Interviewer: The target is a bacterial coil containing protein: MKPTLQDILDDIHAAERELQKYEKKYRVRSDSFYECFMAGLIEDAGNFDFQMWAGYCESKRDLEQLYKELVSTQKLVRERSEAMIADNVVVG

The starting nanobody, numbered sequentially along its chain, is: EVQLVESGGGLVQPGGSLRLSCAASGYTESINEMGWYRQAPGKGREFVAAILGRFVKLYADSVKGRFTISRDNSKNTVYLQMNSLRAEDTAVYYCAATEEDPLEPDYWGQGTQVTVSS

The two are predicted to dock like this:
Amino acid sequence: MKPTLQDILDDIHAAERELQKYEKKYRVRSDSFYECFMAGLIEDAGNFDFQMWAGYCESKRDLEQLYKELVSTQKLVRERSEAMIADNVVVG
Amino acid sequence: EVQLVESGGGLVQPGGSLRLSCAASGYTESINEMGWYRQAPGKGREFVAAILGRFVKLYADSVKGRFTISRDNSKNTVYLQMNSLRAEDTAVYYCAATEEDPLEPDYWGQGTQVTVSS
């Protein structure tokens, strides 16, 4: 079953709520945490919280990309439909 | 109260596949996240995979690329598709659920045995 834009947006918001819980707990923005985490600059990187936090960062990034792709697909379908209508008008 | 019931475990050869299911019932409206943990004999319980909503998916490094977590449209049933199974995947697999505020699971299933043996 193909996800809708609303489905993806709802899950992006859900991920953001989880990220906010970690940001409040550790007093660091998720983007900054993630950059340091991936660069090996975080002590105790095996910490379960940090593993989960990084996972939510990654999942949100993937969903943001999927959202962008789906929006583009819907735009392309709309433009194709308009082009088909224009062709029919010229013929008709 | 939420109850979690796992199914789909069994005996499989290395390289084989299994699909685990976990059905949640009760007051499921408070469930934020569902997932899978496992415990091998003599070892601690370890994280395997989690899903938040339908599309936010997290995996332990040891299973990335081999296991896939998914959730049906009702969000009350989660699945764990396990491919390319190895002897080291042998464990009791537990379904877990987390309420909106906690960062740790609030509910656990009874577990289903997965055995990967030649």
């Amino acid at each position: 079953m193909k996800p809708t834009l609303q489905d993806i947006l709802d899950d992006i918001h859900a991920a953001e709520r989880e990220l906010q819980k970690y940001e409040k707990k550790y007093r660091v923005r998720s983007d900054s945490f993630y950059e340091c985490f991936m660069a090996g600059l975080i002590e105790d990187a095996g910490n379960f919280d940090f593993q989960m936090w990084a996972g939510y960062c990654e999942s949100k990034r993937d969903l943001e990309q999927l959202y962008k792709e789906l929006v583009s697909t819907q735009k392309l379908v709309r433009e194709r439909s308009e082009a088909m209508i224009a062709d029919n008008v010229v013929v008709g | 109260e939420v109850q979690l019931v796992e199914s789909g475990g069994g005996l499989v050869q290395p390289g084989g596949s299994l699909r685990l299911s976990c059905a949640a019932s009760g007051y499921t409206e408070s469930i934020n996240e569902m997932g899978w943990y496992r415990q091998a004999p003599g070892k601690g319980r370890e994280f395997v995979a989690a899903i938040l909503g339908r599309f936010v998916k997290l995996y332990a490094d040891s299973v990335k690329g081999r296991f896939t977590i998914s959730r049906d449209n009702s969000k009350n049933t989660v699945y764990l598709q396990m491919n390319s199974l190895r002897a080291e995947d042998t464990a009791v697999y537990y379904c877990a659920a987390t309420e909106e505020d906690p960062l740790e699971p609030d509910y656990w299933g009874q577990g289903t045995q997965v055995t990967v043996s030649s």

Designer: Every structure and binding outcome here is predicted rather than measured.

Interviewer: Does p.Asn32Gln with p.Gly53Leu sacrifice predicted binding strength?

Designer: The binder's Asn32, in CDR1, hydrogen-bonds to target Glu18, and its Gly53, in CDR2, grazes target Asp11. Yes, predicted strength is sacrificed, so the starting design remains the incumbent, our best so far. The mutant has no reliable pose, leaving the cause unclear.

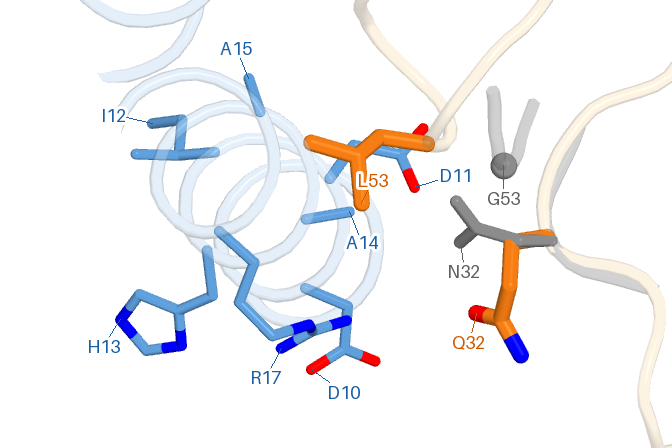
Substitutions p.Asn32Gln and p.Gly53Leu on the earlier pose near target Asp11 and Ala14, with old side chains gray, new ones orange and target residues blue. In every panel, a dashed line is a polar contact in that particular model; the discussion ignores those that don't recur across predictions.

Interviewer: Is p.Glu33Gln with p.Phe55Tyr predicted to improve on the incumbent?

Designer: In CDR1, Glu33 hydrogen-bonds to target Tyr56 but lies near target Glu18; in CDR2, Phe55 contacts target Pro3, Asp7, Asp11 and Leu63. Yes, a large predicted improvement, and both substitutions carry forward. Gln33 keeps the hydrogen bond, while Tyr55 meets target Pro3, Ile8 and Asp11. Removing repulsion between two acids plausibly helps, though neither substitution is tested alone.

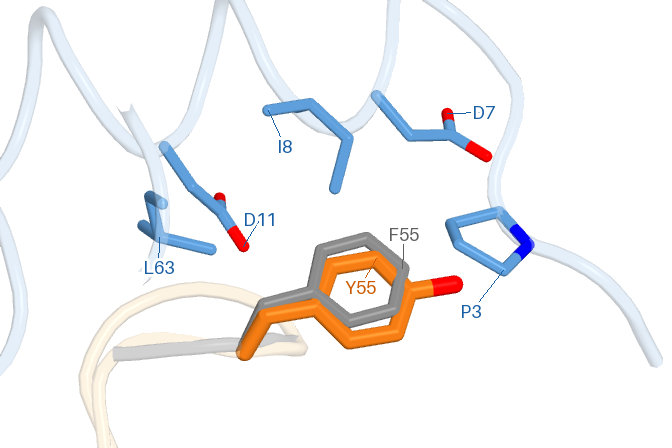
Substitution p.Phe55Tyr among target Pro3, Ile8 and Asp11.

Interviewer: How would you classify the effect of p.Val56Tyr with p.Leu103Tyr on modelled affinity?

Designer: The binder's Val56, in CDR2, rests against target Asp11, Ala15 and Tyr56, and its Leu103, in CDR3, against target Lys21 and Tyr22. Strongly detrimental in the model. No trustworthy pose emerges; an aromatic ring may be too large for the valine's space.

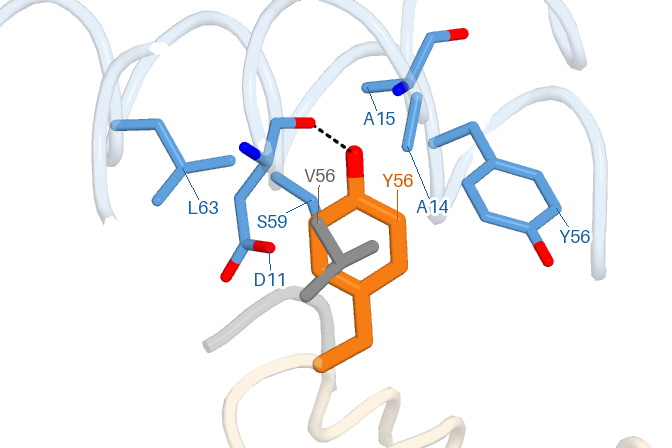
Substitution p.Val56Tyr near target Asp11, Ala15 and Tyr56.

Interviewer: Characterise the expected effect of p.Gln33Trp with p.Tyr55Asn.

Designer: Gln33 bonds to target Tyr56, and Tyr55 covers target Pro3, Ile8 and Asp11. Unfavourable: predicted binding suffers greatly. The nanobody sits differently, and neither new residue holds a steady contact, suggesting that the pair disrupts what anchors it.

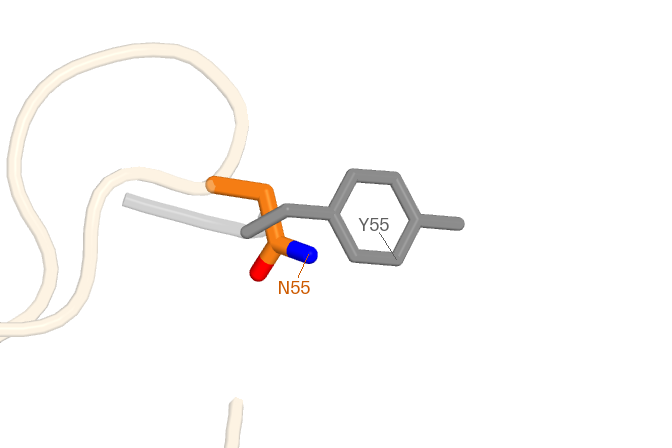
Substitution p.Tyr55Asn, with the old binder laid onto the new pose.

Interviewer: Does p.Tyr55Ser with p.Leu103Ile cost computed binding strength?

Designer: Tyr55 lies on the target's Pro3 patch, and Leu103 on target Lys21 and Tyr22. Yes, computed strength drops sharply. Ser55 only hydrogen-bonds to target Asp11, while Ile103 keeps the leucine's partners and adds target Lys25. Binder Val56 also loses packing, so reduced nonpolar contact around CDR2 is a likely cause.

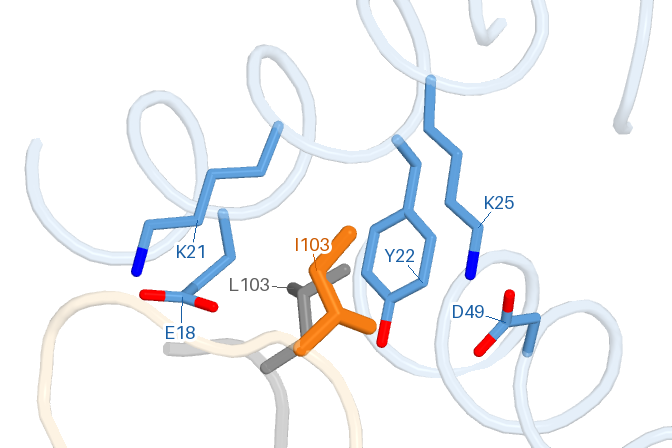
Substitution p.Leu103Ile beside target Lys21, Tyr22 and Lys25.

Interviewer: Would p.Leu103Arg with p.Glu104Asp be expected to beat the incumbent?

Designer: Leu103 touches target Lys21 and Tyr22; its neighbour Glu104 has no lasting contact. Yes, a predicted improvement, and both are kept. Arg103 forms a salt bridge with target Asp49 and leans on Phe48, despite the target's like-charged Lys25 nearby. Asp104 stays uninvolved, but binder Pro102 now meets target Phe48 and Met52. CDR3 may benefit from shifting toward this nonpolar patch.

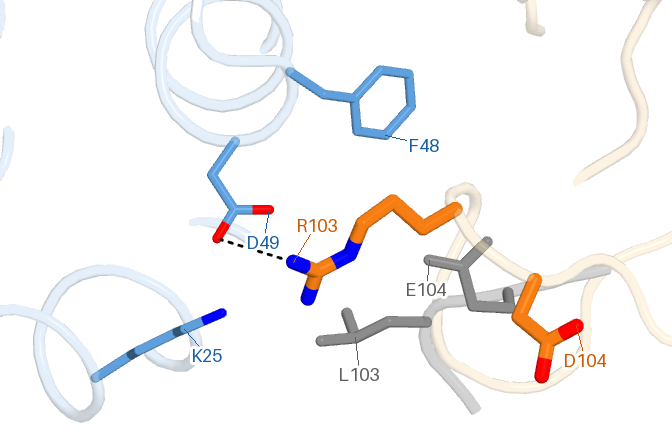
Substitutions p.Leu103Arg and p.Glu104Asp near target Lys25, Phe48 and Asp49, with the old binder laid onto the new pose.

Interviewer: Is p.Val56Ser with p.Pro102Val enhancing, neutral or detrimental for predicted affinity?

Designer: Val56 sits against target Asp11, Ala15 and Tyr56, and Pro102 against target Phe48 and Met52. Severely detrimental, by prediction. The mutant cannot be placed reliably. Serine may give up nonpolar packing, and replacing proline may loosen the loop.

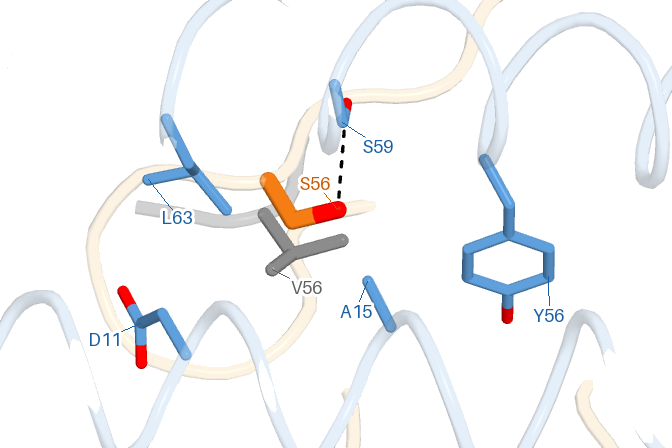
Substitution p.Val56Ser near target Asp11, Ala15 and Tyr56.

Interviewer: What do p.Gly53Gln and p.Tyr55Thr together do to modelled binding?

Designer: Gly53 just brushes target Asp11, while Tyr55 now lies against target Pro3 and Leu63. Very unfavourable: modelled binding suffers. Gln53 contacts target Asp11 and Ala14, and Thr55 hydrogen-bonds to that aspartate. These additions apparently cannot replace the ring's packing.

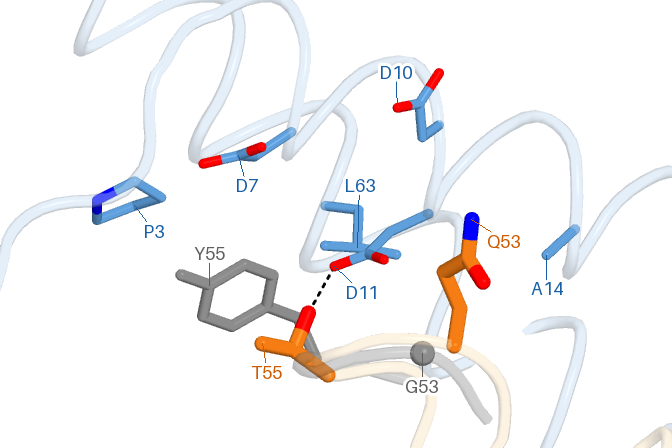
Substitutions p.Tyr55Thr and p.Gly53Gln among target Pro3, Asp11, Ala14 and Leu63.

Interviewer: Is predicted strength sacrificed by p.Leu52Ala with p.Gly53Asp?

Designer: Leu52, in CDR2, rests on target Ala14 and Glu18, with Gly53 beside target Asp11. Yes, much predicted strength is lost, and no dependable pose remains. Alanine probably leaves a gap, while aspartate would bring negative charge to an acidic helix.

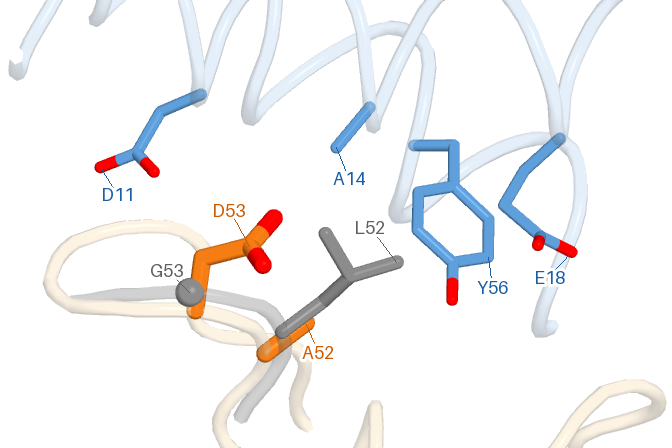
Substitutions p.Leu52Ala and p.Gly53Asp near target Asp11, Ala14 and Glu18.

Interviewer: Is the mutant with p.Leu52Gln and p.Pro102Trp a predicted improvement?

Designer: Leu52 contacts target Ala14 and Glu18; Pro102 contacts target Phe48 and Met52. No, a predicted step backward. Both new residues hydrogen-bond to target Tyr56, and Trp102 touches target Phe48, but binder Asn32 and Gln33 lose their hydrogen bonds. The new bonds may simply displace established ones.

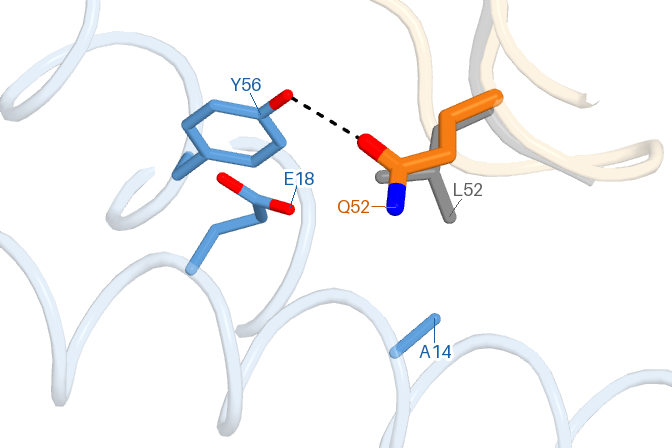
Substitution p.Leu52Gln beside target Ala14, Glu18 and Tyr56.

Interviewer: Classify p.Gly53Ser with p.Arg103Asn by its effect on computed affinity.

Designer: Gly53 skims target Asp11, and Arg103 engages target Phe48 and Asp49. Highly detrimental, as computed. Ser53 hydrogen-bonds to target Asp11 and Asn103 to target Asp49, but the salt bridge goes, as do backbone bonds from binder Arg54 and Lys57. A side chain at position 53 may nudge CDR2 out of place.

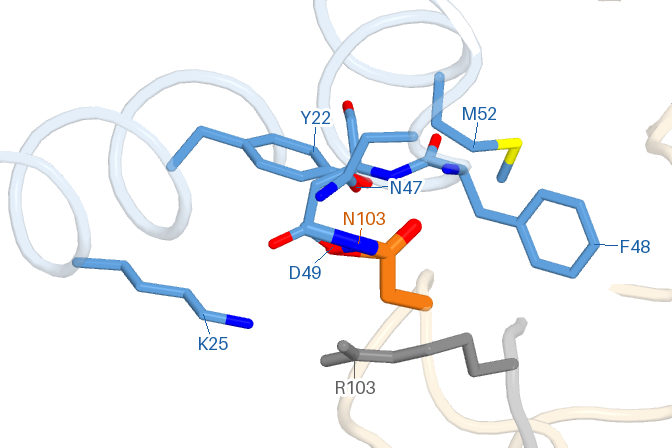
Substitution p.Arg103Asn near target Phe48 and Asp49.

Interviewer: How would you characterise p.Val56Ile with p.Glu100Gly?

Designer: Val56 touches target Asp11, Ala15 and Tyr56, and Glu100, in CDR3, forms a salt bridge with target Lys21. Unfavourable: expected binding suffers. Ile56 additionally reaches target Ser59 and Leu63, but Gly100 scarcely meets the lysine. The lost charge pair and a floppier loop may outweigh the added packing.

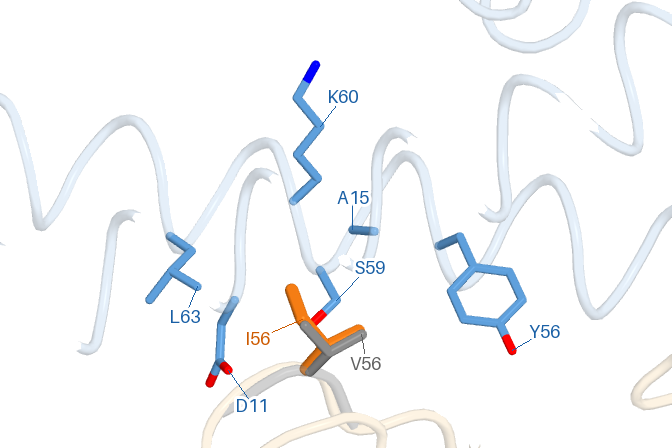
Substitution p.Val56Ile among target Ala15, Tyr56, Ser59 and Leu63.

Interviewer: Does p.Arg54His with p.Leu58Arg give up modelled strength?

Designer: In CDR2, Arg54 bonds through its backbone to target Asp11, and Leu58 lies across target Met52, Gly55 and Tyr56. Yes, modelled strength falls steeply. His54 keeps the backbone bond; Arg58 hydrogen-bonds to target Tyr56 but leaves the methionine. That largely nonpolar surface probably accommodates a charge poorly.

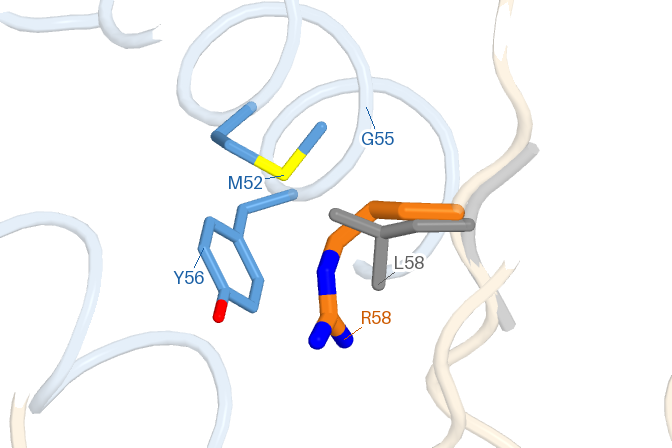
Substitution p.Leu58Arg beside target Met52, Gly55 and Tyr56.

Interviewer: Do the predictions put p.Leu52Asn with p.Val56Arg ahead of the incumbent?

Designer: Leu52 covers target Ala14 and Glu18, and Val56 covers target Asp11, Ala15 and Tyr56. No, they put it far behind, without a credible pose. Polar replacements presumably fit badly against those alanines, which offer no side-chain hydrogen bonds.

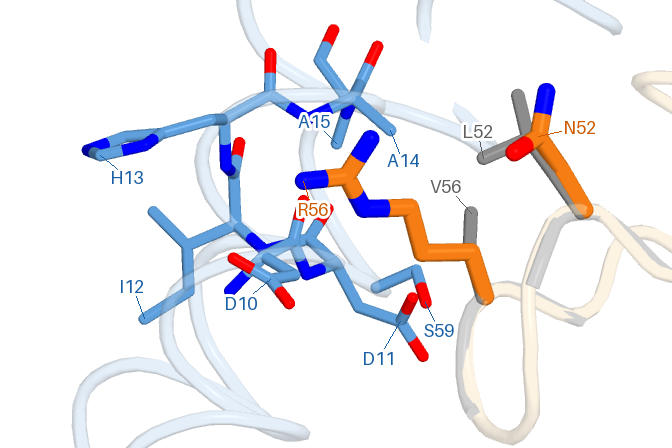
Substitutions p.Val56Arg and p.Leu52Asn on the earlier pose near target Asp11, Ala14 and Ala15.

Interviewer: For predicted affinity, is p.Arg54Lys with p.Pro102Gly enhancing, neutral or detrimental?

Designer: Arg54 makes its backbone bond to target Asp11, while Pro102 sits on target Phe48 and Met52. Heavily detrimental, by prediction. Lys54 adds a salt bridge to target Asp7, but Gly102 leaves the nonpolar patch and binder Arg103 loses target Phe48. The CDR3 packing seems to matter more than the new bridge.

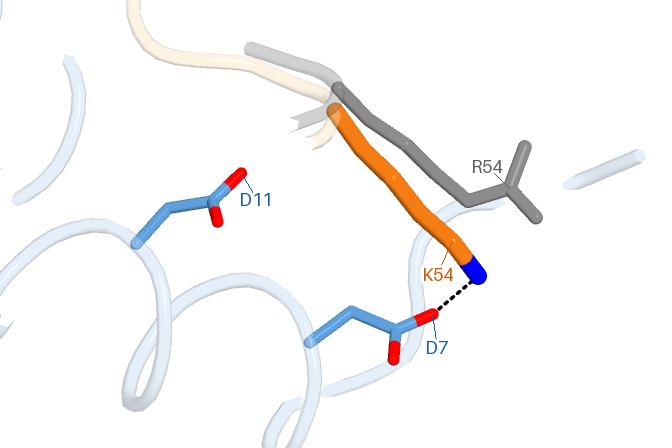
Substitution p.Arg54Lys beside target Asp7 and Asp11.

Interviewer: Describe the computed effect of p.Gln33Asp with p.Arg103Trp.

Designer: Gln33 bonds to target Tyr56, and Arg103 pairs with target Asp49 beside Phe48. Unfavourable: computed binding suffers badly, and the pose is uncertain. The mutant may restore repulsion near target Glu18 while also forfeiting the salt bridge.

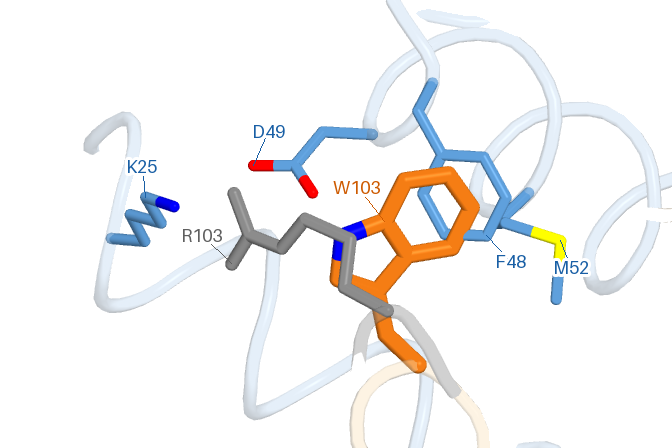
Substitution p.Arg103Trp on the earlier pose near target Phe48 and Asp49.

Interviewer: Does p.Leu52Ile with p.Pro102Gln sacrifice expected strength?

Designer: Leu52 meets target Ala14 and Glu18; Pro102 meets target Phe48 and Met52. Yes, the expected loss is large. Ile52 trades target Ala14 for Tyr56, Gln102 merely brushes target Lys21, and binder Arg103 slips off target Phe48. Uncovering that patch is again a plausible cause.

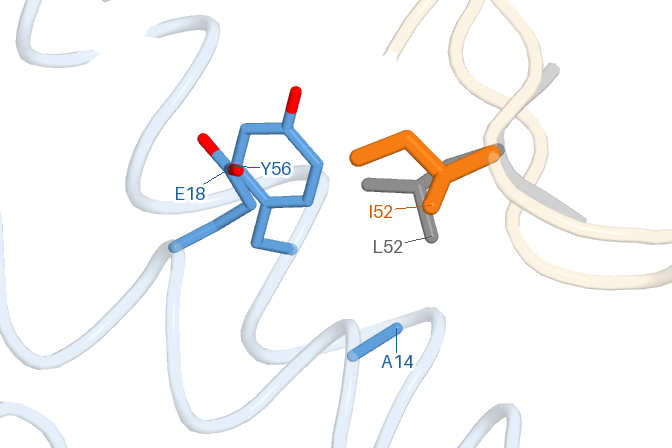
Substitution p.Leu52Ile near target Ala14, Glu18 and Tyr56.

Interviewer: Is p.Pro102Leu with p.Arg103Leu predicted to improve on the incumbent?

Designer: Both old residues touch target Phe48, with Pro102 also on target Met52 and Arg103 bridging to target Asp49. No, they are predicted to be roughly equal, so the incumbent stays. The leucines preserve the packing without the salt bridge, suggesting that nonpolar contact can suffice here.

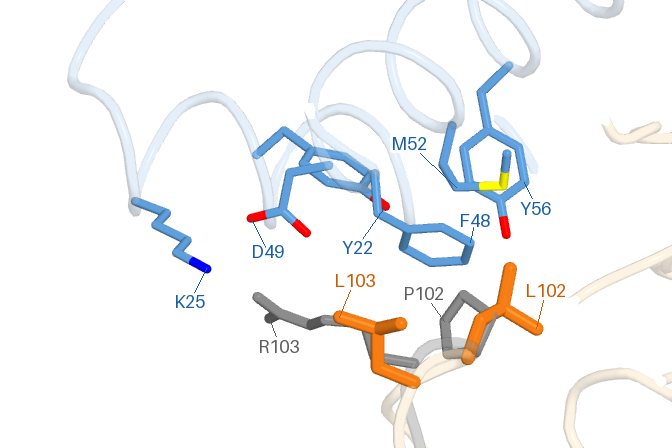
Substitutions p.Pro102Leu and p.Arg103Leu beside target Phe48, Asp49 and Met52.

Interviewer: How would you classify p.Tyr55Met with p.Pro102Leu for modelled affinity?

Designer: Tyr55 rests on target Pro3 and Leu63, and Pro102 on target Phe48 and Met52. Enhancing in the model, and both are adopted. Those contacts persist, Met55 also presses against target Asp7, Ile8 and Asp11, and binder Arg54 gains a salt bridge to target Asp7. Flexible methionine may follow this surface better than a ring, though the credit belongs to the pair.

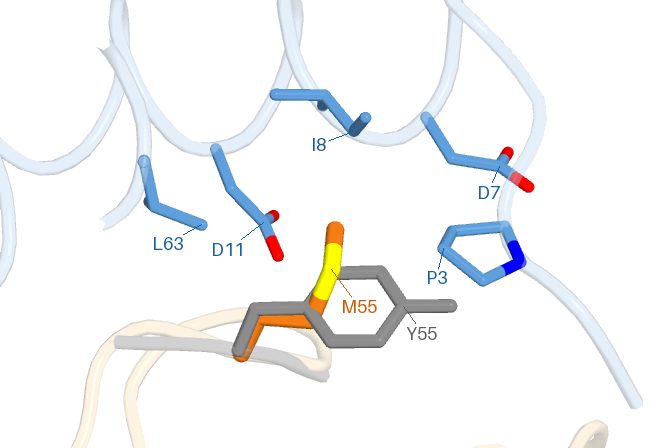
Substitution p.Tyr55Met among target Pro3, Asp7, Ile8, Asp11 and Leu63.

Interviewer: Which design comes out best overall?

Designer: The one carrying p.Glu33Gln, p.Phe55Met, p.Pro102Leu, p.Leu103Arg and p.Glu104Asp. It has a confidently modelled interface and is predicted to bind far better than the start: EVQLVESGGGLVQPGGSLRLSCAASGYTESINQMGWYRQAPGKGREFVAAILGRMVKLYADSVKGRFTISRDNSKNTVYLQMNSLRAEDTAVYYCAATEEDLRDPDYWGQGTQVTVSS

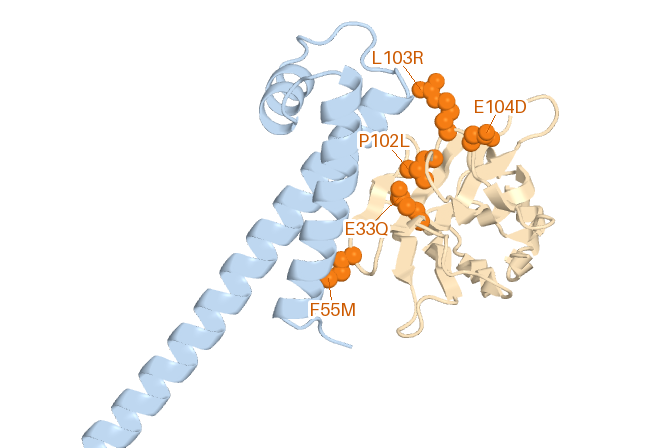
The whole final complex, with the target pale blue, the binder pale orange and side chains that differ from the start as orange spheres.

Interviewer: What does this target want from a binder?

Designer: The predictions favour nonpolar packing edged by polar bonds. In CDR2, that means Leu52 on target Ala14, a compact Val56 on target Ala15 and Tyr56, Leu58 on target Gly55 and Tyr56, and a sizeable hydrophobic residue such as Met55 between target Pro3 and Leu63. The target's Phe48 and Met52 suit the binder's framework Phe47 together with leucine or proline at 102.

Around that core, they favour Asn32 bonding to target Glu18, a neutral Gln33 bonding to target Tyr56, Arg54 engaging target Asp7 and Asp11, and Arg103 pairing with target Asp49, although leucine at 103 is tolerated beside Leu102.

Because the substitutions come in pairs, what to avoid is an inference. The predictions lean against acids at binder position 33, replacing Gly53, small polar residues at 55, bulky or polar ones at 56, arginine at 58, and glycine or glutamine at 102. Above all, they disfavour trading established packing for an extra hydrogen bond.